Biochemist: The target is a bacterial Fic family protein.

Target sequence: MILLKVCKGEMSRQELMKKLKLKGRDNFNRLYLKPALKNQYLERTIADKPNSRLQKYRLTHLGKSLISYNHLRRSCSKRGELV

Starting minibinder: SRNRERILRLLERMVRELGKARSSEEARRAIKRVLREGIRELRRHGVSERAIEVFRHAGNIVEGLIVKHGMPPSSARNHMRAFIRIFRQ

Structure prediction before any mutation:
Amino acid sequence: MILLKVCKGEMSRQELMKKLKLKGRDNFNRLYLKPALKNQYLERTIADKPNSRLQKYRLTHLGKSLISYNHLRRSCSKRGELV
Amino acid sequence: SRNRERILRLLERMVRELGKARSSEEARRAIKRVLREGIRELRRHGVSERAIEVFRHAGNIVEGLIVKHGMPPSSARNHMRAFIRIFRQ
């Protein structure tokens, strides 16, 4: 969820890691990036060259929907409607 | 909270229906049924429309994955489980 929230437009791995204040590329890939791609919440902008140095990532329609769902749930919780 | 637990039970019912479904069409019908019946039940218990919309939104997303993206029921089930994990936070 936190990775999806920081993804604005198209962002490189390094830009995403900077927003999350993460330094370890391998941990970022394993814990955040690979799961988001596997679950199709995030997608590569250069699909035919997965290891391109120009690679960027963007939210899918599903990723945007998940953010919207979480926002609505949090709004209801803050209003006491789900307590 | 009773309203939270009611919505959780309905979301878990969707997970079970997706696990039973043998085709995308069977899964689609099951999700629509749980949505319709669940919204009626939540309204009957006085659950706010905003909280009902949380439930409706989750079901609509999963149905859309099946219909518009051709996602198999098992994959849709995994996404529904993720929605439940978020709901519990």

Structural biologist: All structures here are predictions, and each outcome is computed from them rather than measured.

Biochemist: What does R2Y+Q89T do to the binder?

Structural biologist: It leaves predicted stability about the same. Position 2 still only grazes the target's V83, and T89 gains a hydrogen bond to the target's R73 without evident benefit. The starting design remains the current lead.

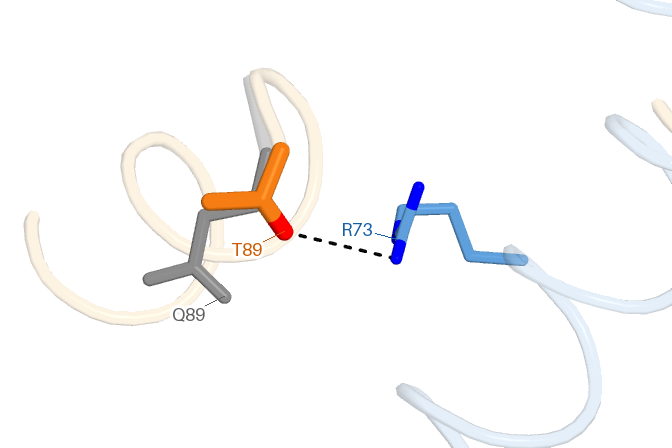
Q89T beside the target's R73, with the old side chain gray, the new one orange and target residues blue. In every panel, a dashed line is a polar contact in that particular model; the text counts only contacts that most of the models share.

Biochemist: And S48T+I86K?

Structural biologist: The calculation strongly disfavors it and finds no reliable pose. S48 normally hydrogen-bonds to the target's E81, while I86 nestles among target residues M1, L66, Y69 and N70. Putting a charge in that largely nonpolar spot is plausibly costly.

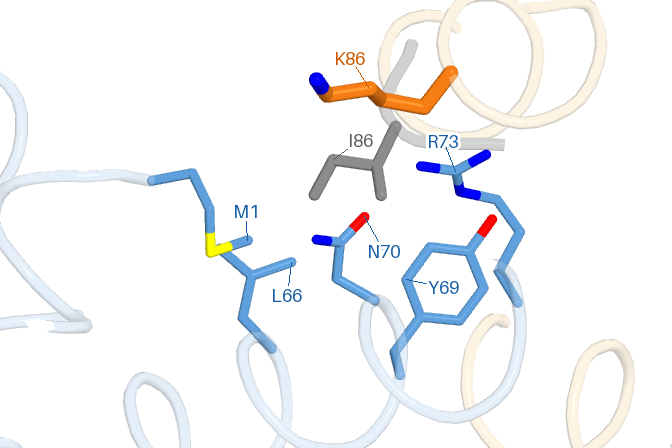
I86K with the target's M1, L66, Y69, N70 and R73.

Biochemist: How does F83I+F87E fare?

Structural biologist: It is predicted to destabilize the complex. Position 83 loses the target's L66. E87 forms a salt bridge with the target's R73 but gives up its L82, so the new polar contacts may not repay the lost packing.

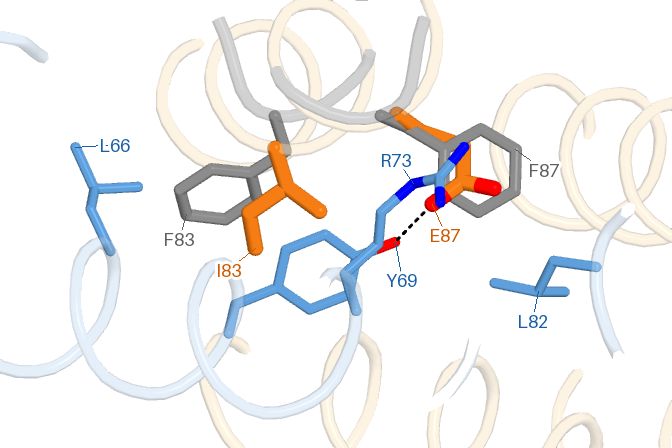
F83I+F87E with the target's L66, Y69, R73 and L82.

Biochemist: What about R50V+V54A?

Structural biologist: It is heavily disfavored, with no dependable pose. Valine cannot make R50's salt bridge to the target's E81, and alanine probably underfills V54's place among the target's Y69, L72, R73 and C76.

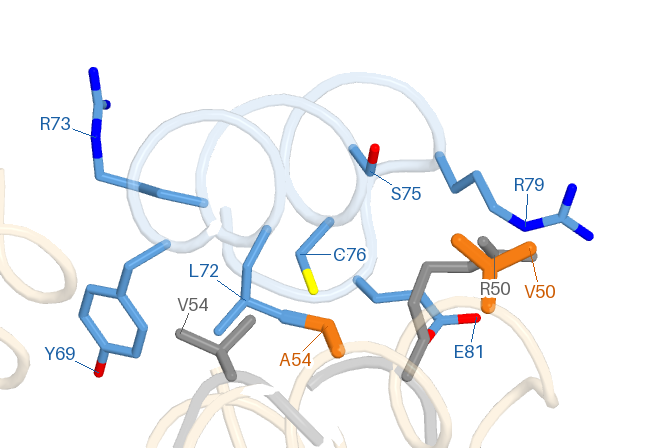
R50V+V54A with the target's Y69, L72, R73, C76, R79 and E81.

Biochemist: Next is F87L+Q89I.

Structural biologist: The calculation disfavors that pair. L87 holds the target's R73 but falls short of its L82, and position 89 stays peripheral. The binder's V54 and I86 also lose some of their original packing.

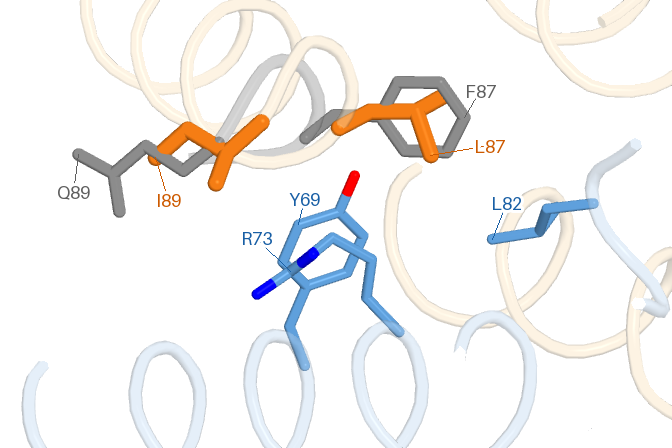
F87L+Q89I with the target's Y69, R73 and L82.

Biochemist: And R4N+I61E+A82V+F87L?

Structural biologist: Predicted stability hardly moves. Positions 4 and 87 retreat from the target's L82, while E61 hydrogen-bonds to the target's H61 and S65, and V82 reaches its L66. Gains and losses may cancel, and the starting design stays.

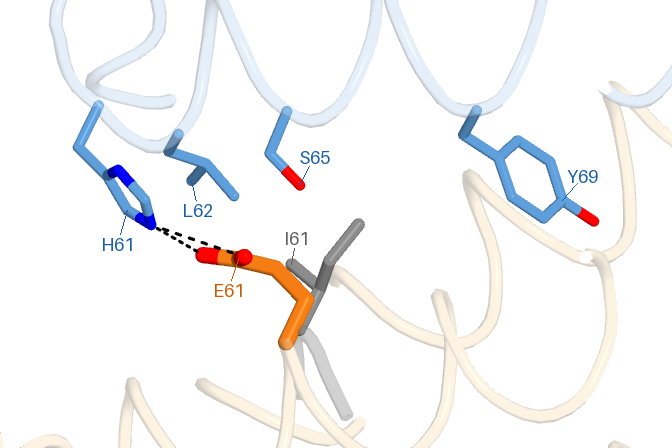
I61E with the target's H61, L62, S65 and Y69.

Biochemist: What happens with G64E+H79L?

Structural biologist: It is predicted to stabilize the complex and becomes the current lead. On helix 4, position 79 trades contacts with the target's N39 and Y41 for nonpolar packing against its L62. E64 only brushes the target's H61, though replacing glycine may steady helix 3. Either substitution could be responsible.

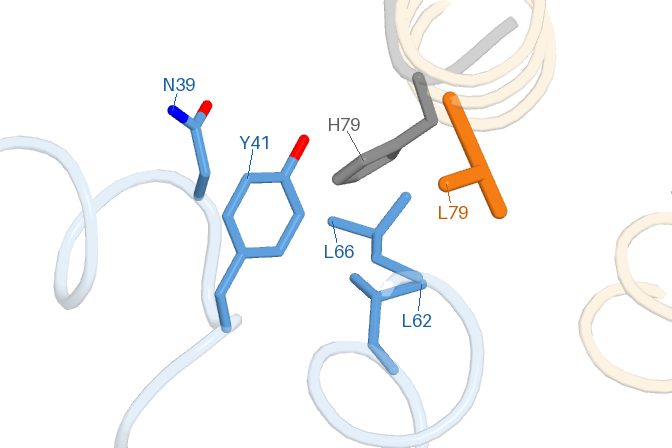
H79L with the target's N39, Y41, L62 and L66.

Biochemist: Then R50E+H57R?

Structural biologist: This is favored by the calculation, and both are carried forward. Position 50 swaps a like-charge neighbor, the target's R79, for another, its E81. R57 lies against the target's Y69 and L72 just as histidine does. These contacts don't explain the gain.

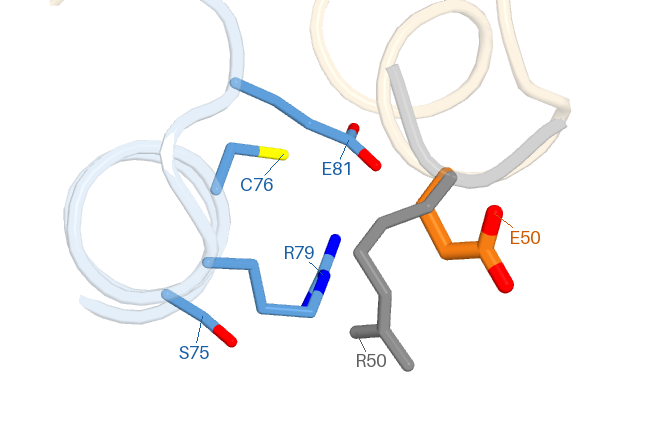
R50E with the target's S75, C76, R79 and E81.

Biochemist: What does E64I+F83H give?

Structural biologist: A large predicted destabilization. I64 has no lasting target contact. H83 still meets the target's L66 and Y69, but a polar ring probably suits that hydrophobic patch poorly.

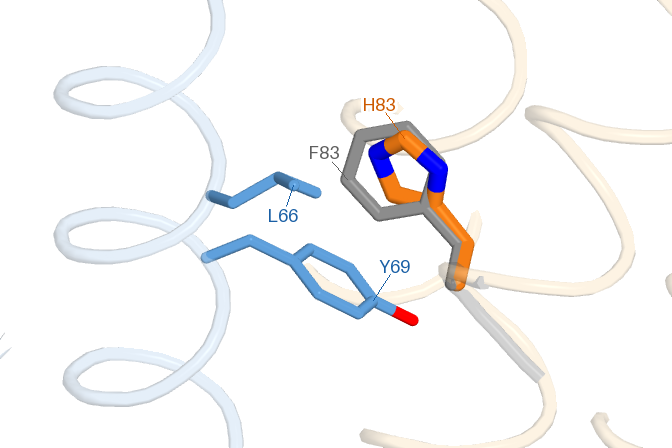
F83H with the target's L66 and Y69.

Biochemist: And L65Q+F83L?

Structural biologist: The calculation favors it, making this the current lead. L83 keeps the packing against the target's L66 and Y69 and adds a backbone hydrogen bond to the latter. Q65 settles onto the target's L62, which leucine only skims, and the binder's R57 and E64 gain hydrogen bonds. The credit cannot be divided.

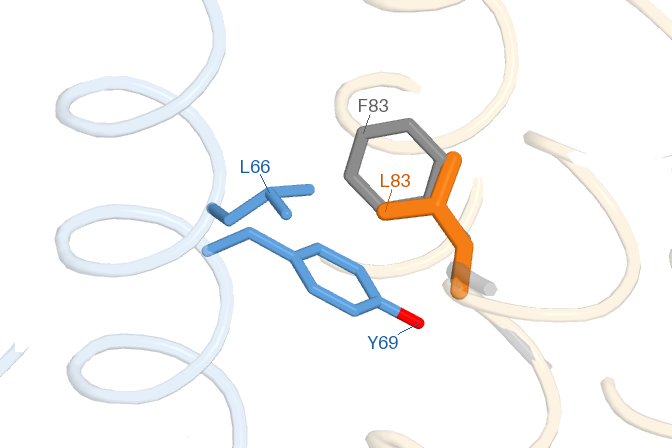
F83L with the target's L66 and Y69.

Biochemist: How about E53W+R57F+F87E+Q89M?

Structural biologist: Together they are predicted to destabilize the complex. W53 hardly reaches the target's L72, and F57 cannot hydrogen-bond to its S68. E87 again pairs with the target's R73 and M89 gains a backbone hydrogen bond there, apparently too little to compensate.

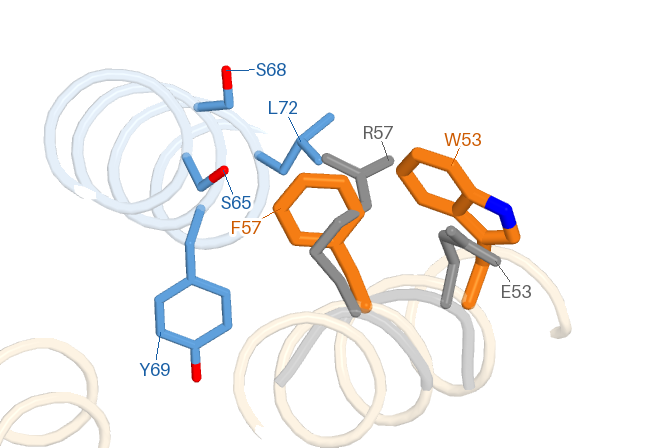
E53W+R57F with the target's S65, S68, Y69 and L72.

Biochemist: What comes of E25R+S75R?

Structural biologist: The calculation is indifferent. Position 25, on helix 2, stays clear of the target, and R75 merely grazes the target's Q40, so little changes at the interface.

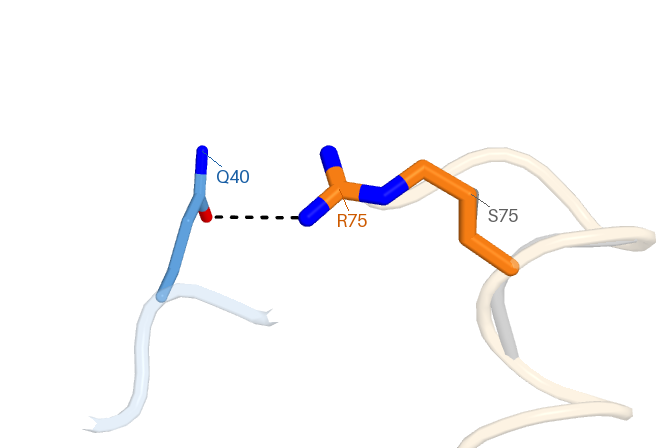
S75R near the target's Q40.

Biochemist: And E50R+R57H?

Structural biologist: It is neither favored nor disfavored. R50 regains its salt bridge to the target's E81, and H57 keeps the hydrogen bond to the target's S68, but some contacts with its L82 and V83 disappear. This reverses an earlier gain at no clear cost, so that gain may depend on context. The current lead stands.

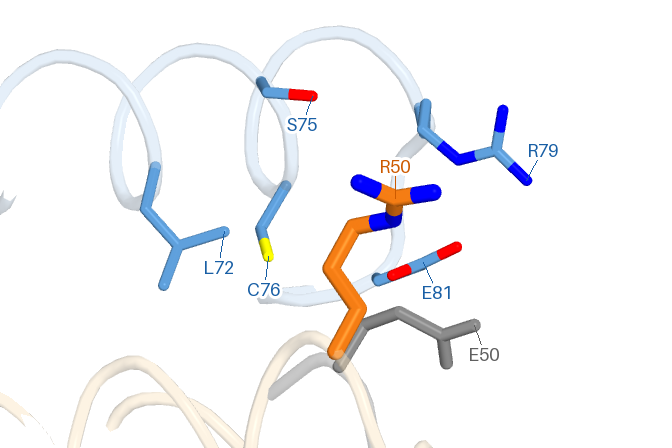
E50R with the target's L72, S75, C76, R79 and E81.

Biochemist: Next, E53Q+F87Y?

Structural biologist: Predicted stability is essentially unchanged. Q53 loosens from the target's L72, and Y87 rests only lightly on its Y69, R73 and L82. New packing by the binder's I7 and E50 may offset that.

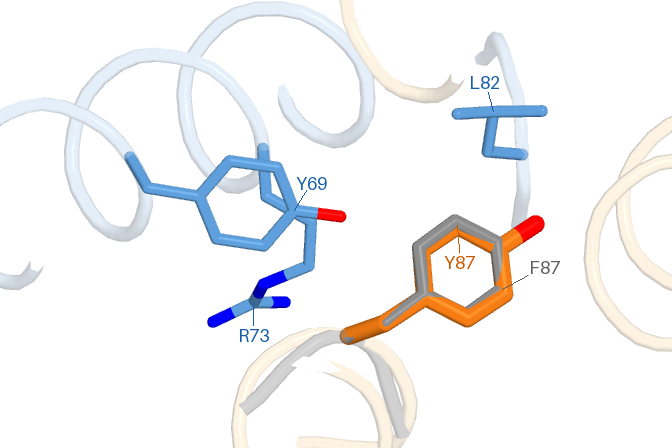
F87Y with the target's Y69, R73 and L82.

Biochemist: What about E64W+F87M?

Structural biologist: The calculation shows no real preference. W64 preserves the hydrogen bond to the target's H61 and adds packing there, while flexible M87 spans the target's R73 and L82. Both look tolerated, but neither is kept.

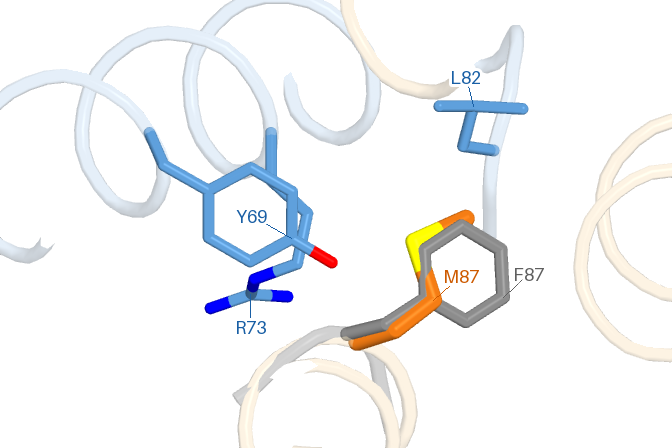
F87M with the target's Y69, R73 and L82.

Biochemist: How does R4L+E53D+R57K+Q65R turn out?

Structural biologist: It is predicted to stabilize the complex, and all four enter the current lead. L4 gives the target's L82 a nonpolar partner, joined by the binder's I7. R65 keeps the target's L62 and adds a hydrogen bond to its Q40. K57 retains the bond to the target's S68, while D53 draws back from its L72. No single substitution is isolated.

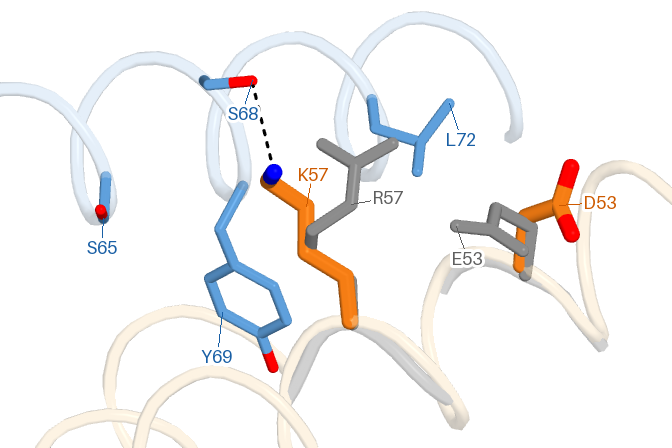
E53D+R57K with the target's S65, S68, Y69 and L72.

Biochemist: And S1L+L79K?

Structural biologist: That is strongly disfavored, leaving no trustworthy pose. S1 bonds to the target's V83 through backbone atoms, which leucine also has. I therefore suspect K79, which puts a charge where leucine meets the target's L62.

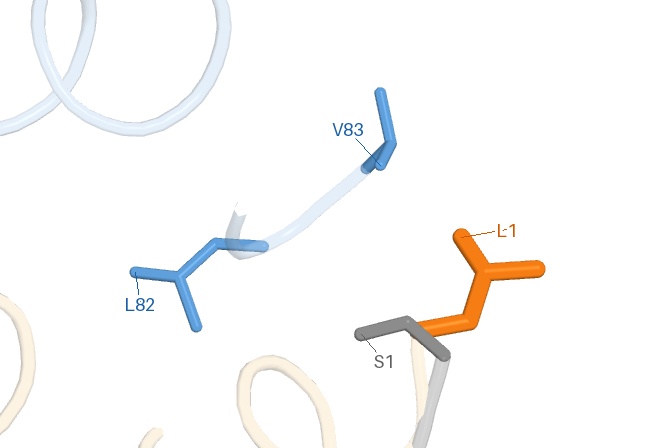
S1L with the target's L82 and V83, the variant laid onto the earlier design's pose.

Biochemist: What does E50R+K57H do?

Structural biologist: It makes little difference to predicted stability. R50 again bridges to the target's E81 and H57 bonds to its S68, but the binder's L4, I7 and A51 lose their packing on the target's L82. The current lead is retained.

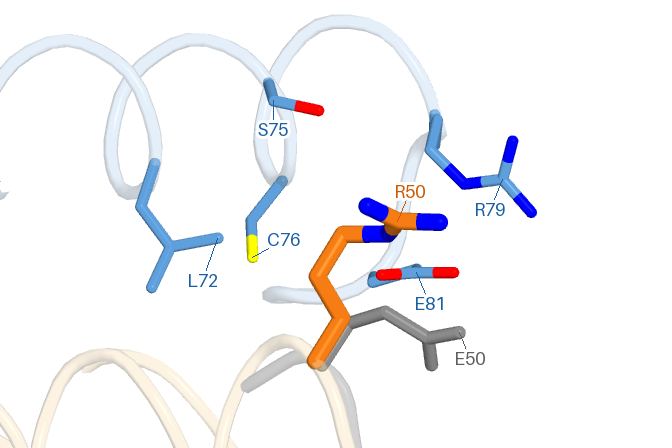
E50R with the target's L72, S75, C76, R79 and E81.

Biochemist: Which design is best overall?

Structural biologist: The one carrying R4L+R50E+E53D+H57K+G64E+L65R+H79L+F83L. The calculation favors it far above the start, and its predicted interface is confident.

Final sequence: SRNLERILRLLERMVRELGKARSSEEARRAIKRVLREGIRELRRHGVSEEAIDVFRKAGNIVEERIVKHGMPPSSARNLMRALIRIFRQ

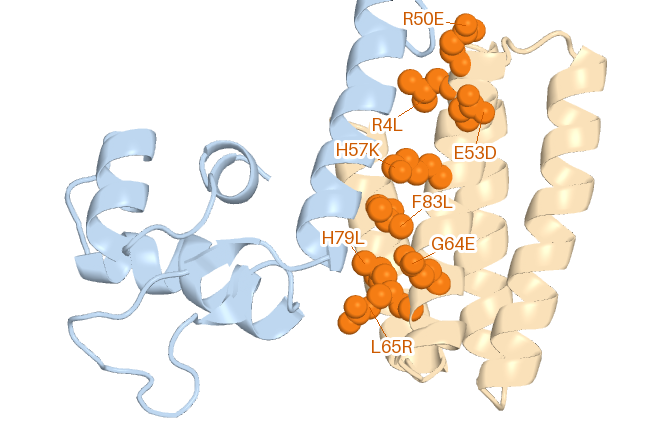
The final complex, with the target pale blue, the binder pale orange and side chains that differ from the start as orange spheres.

Biochemist: So what does this target want from a binder?

Structural biologist: The predictions favor nonpolar side chains from helices 3 and 4 against the target helix running from L62 to R73. The binder's V54, A58 and I61 surround the target's Y69, while binder residues L79, L83 and I86 cover the target's L62 and L66. Binder position 87 suits a large uncharged residue beside the target's R73, and the binder's L4, I7 and A51 gather around the target's L82.

Around that core, the favored designs place hydrogen-bonding side chains at binder positions 48, 57, 64 and 65, facing the target's E81, S68, H61 and Q40 respectively. Position 50 tolerates either charge.

The predictions argue against lysine at binder positions 79 or 86, histidine or isoleucine at 83, glutamate at 87, and shrinking 50 and 54 together. Each appears only alongside other substitutions, so individual blame is an inference, but an added salt bridge alone is no reason to expect tighter binding.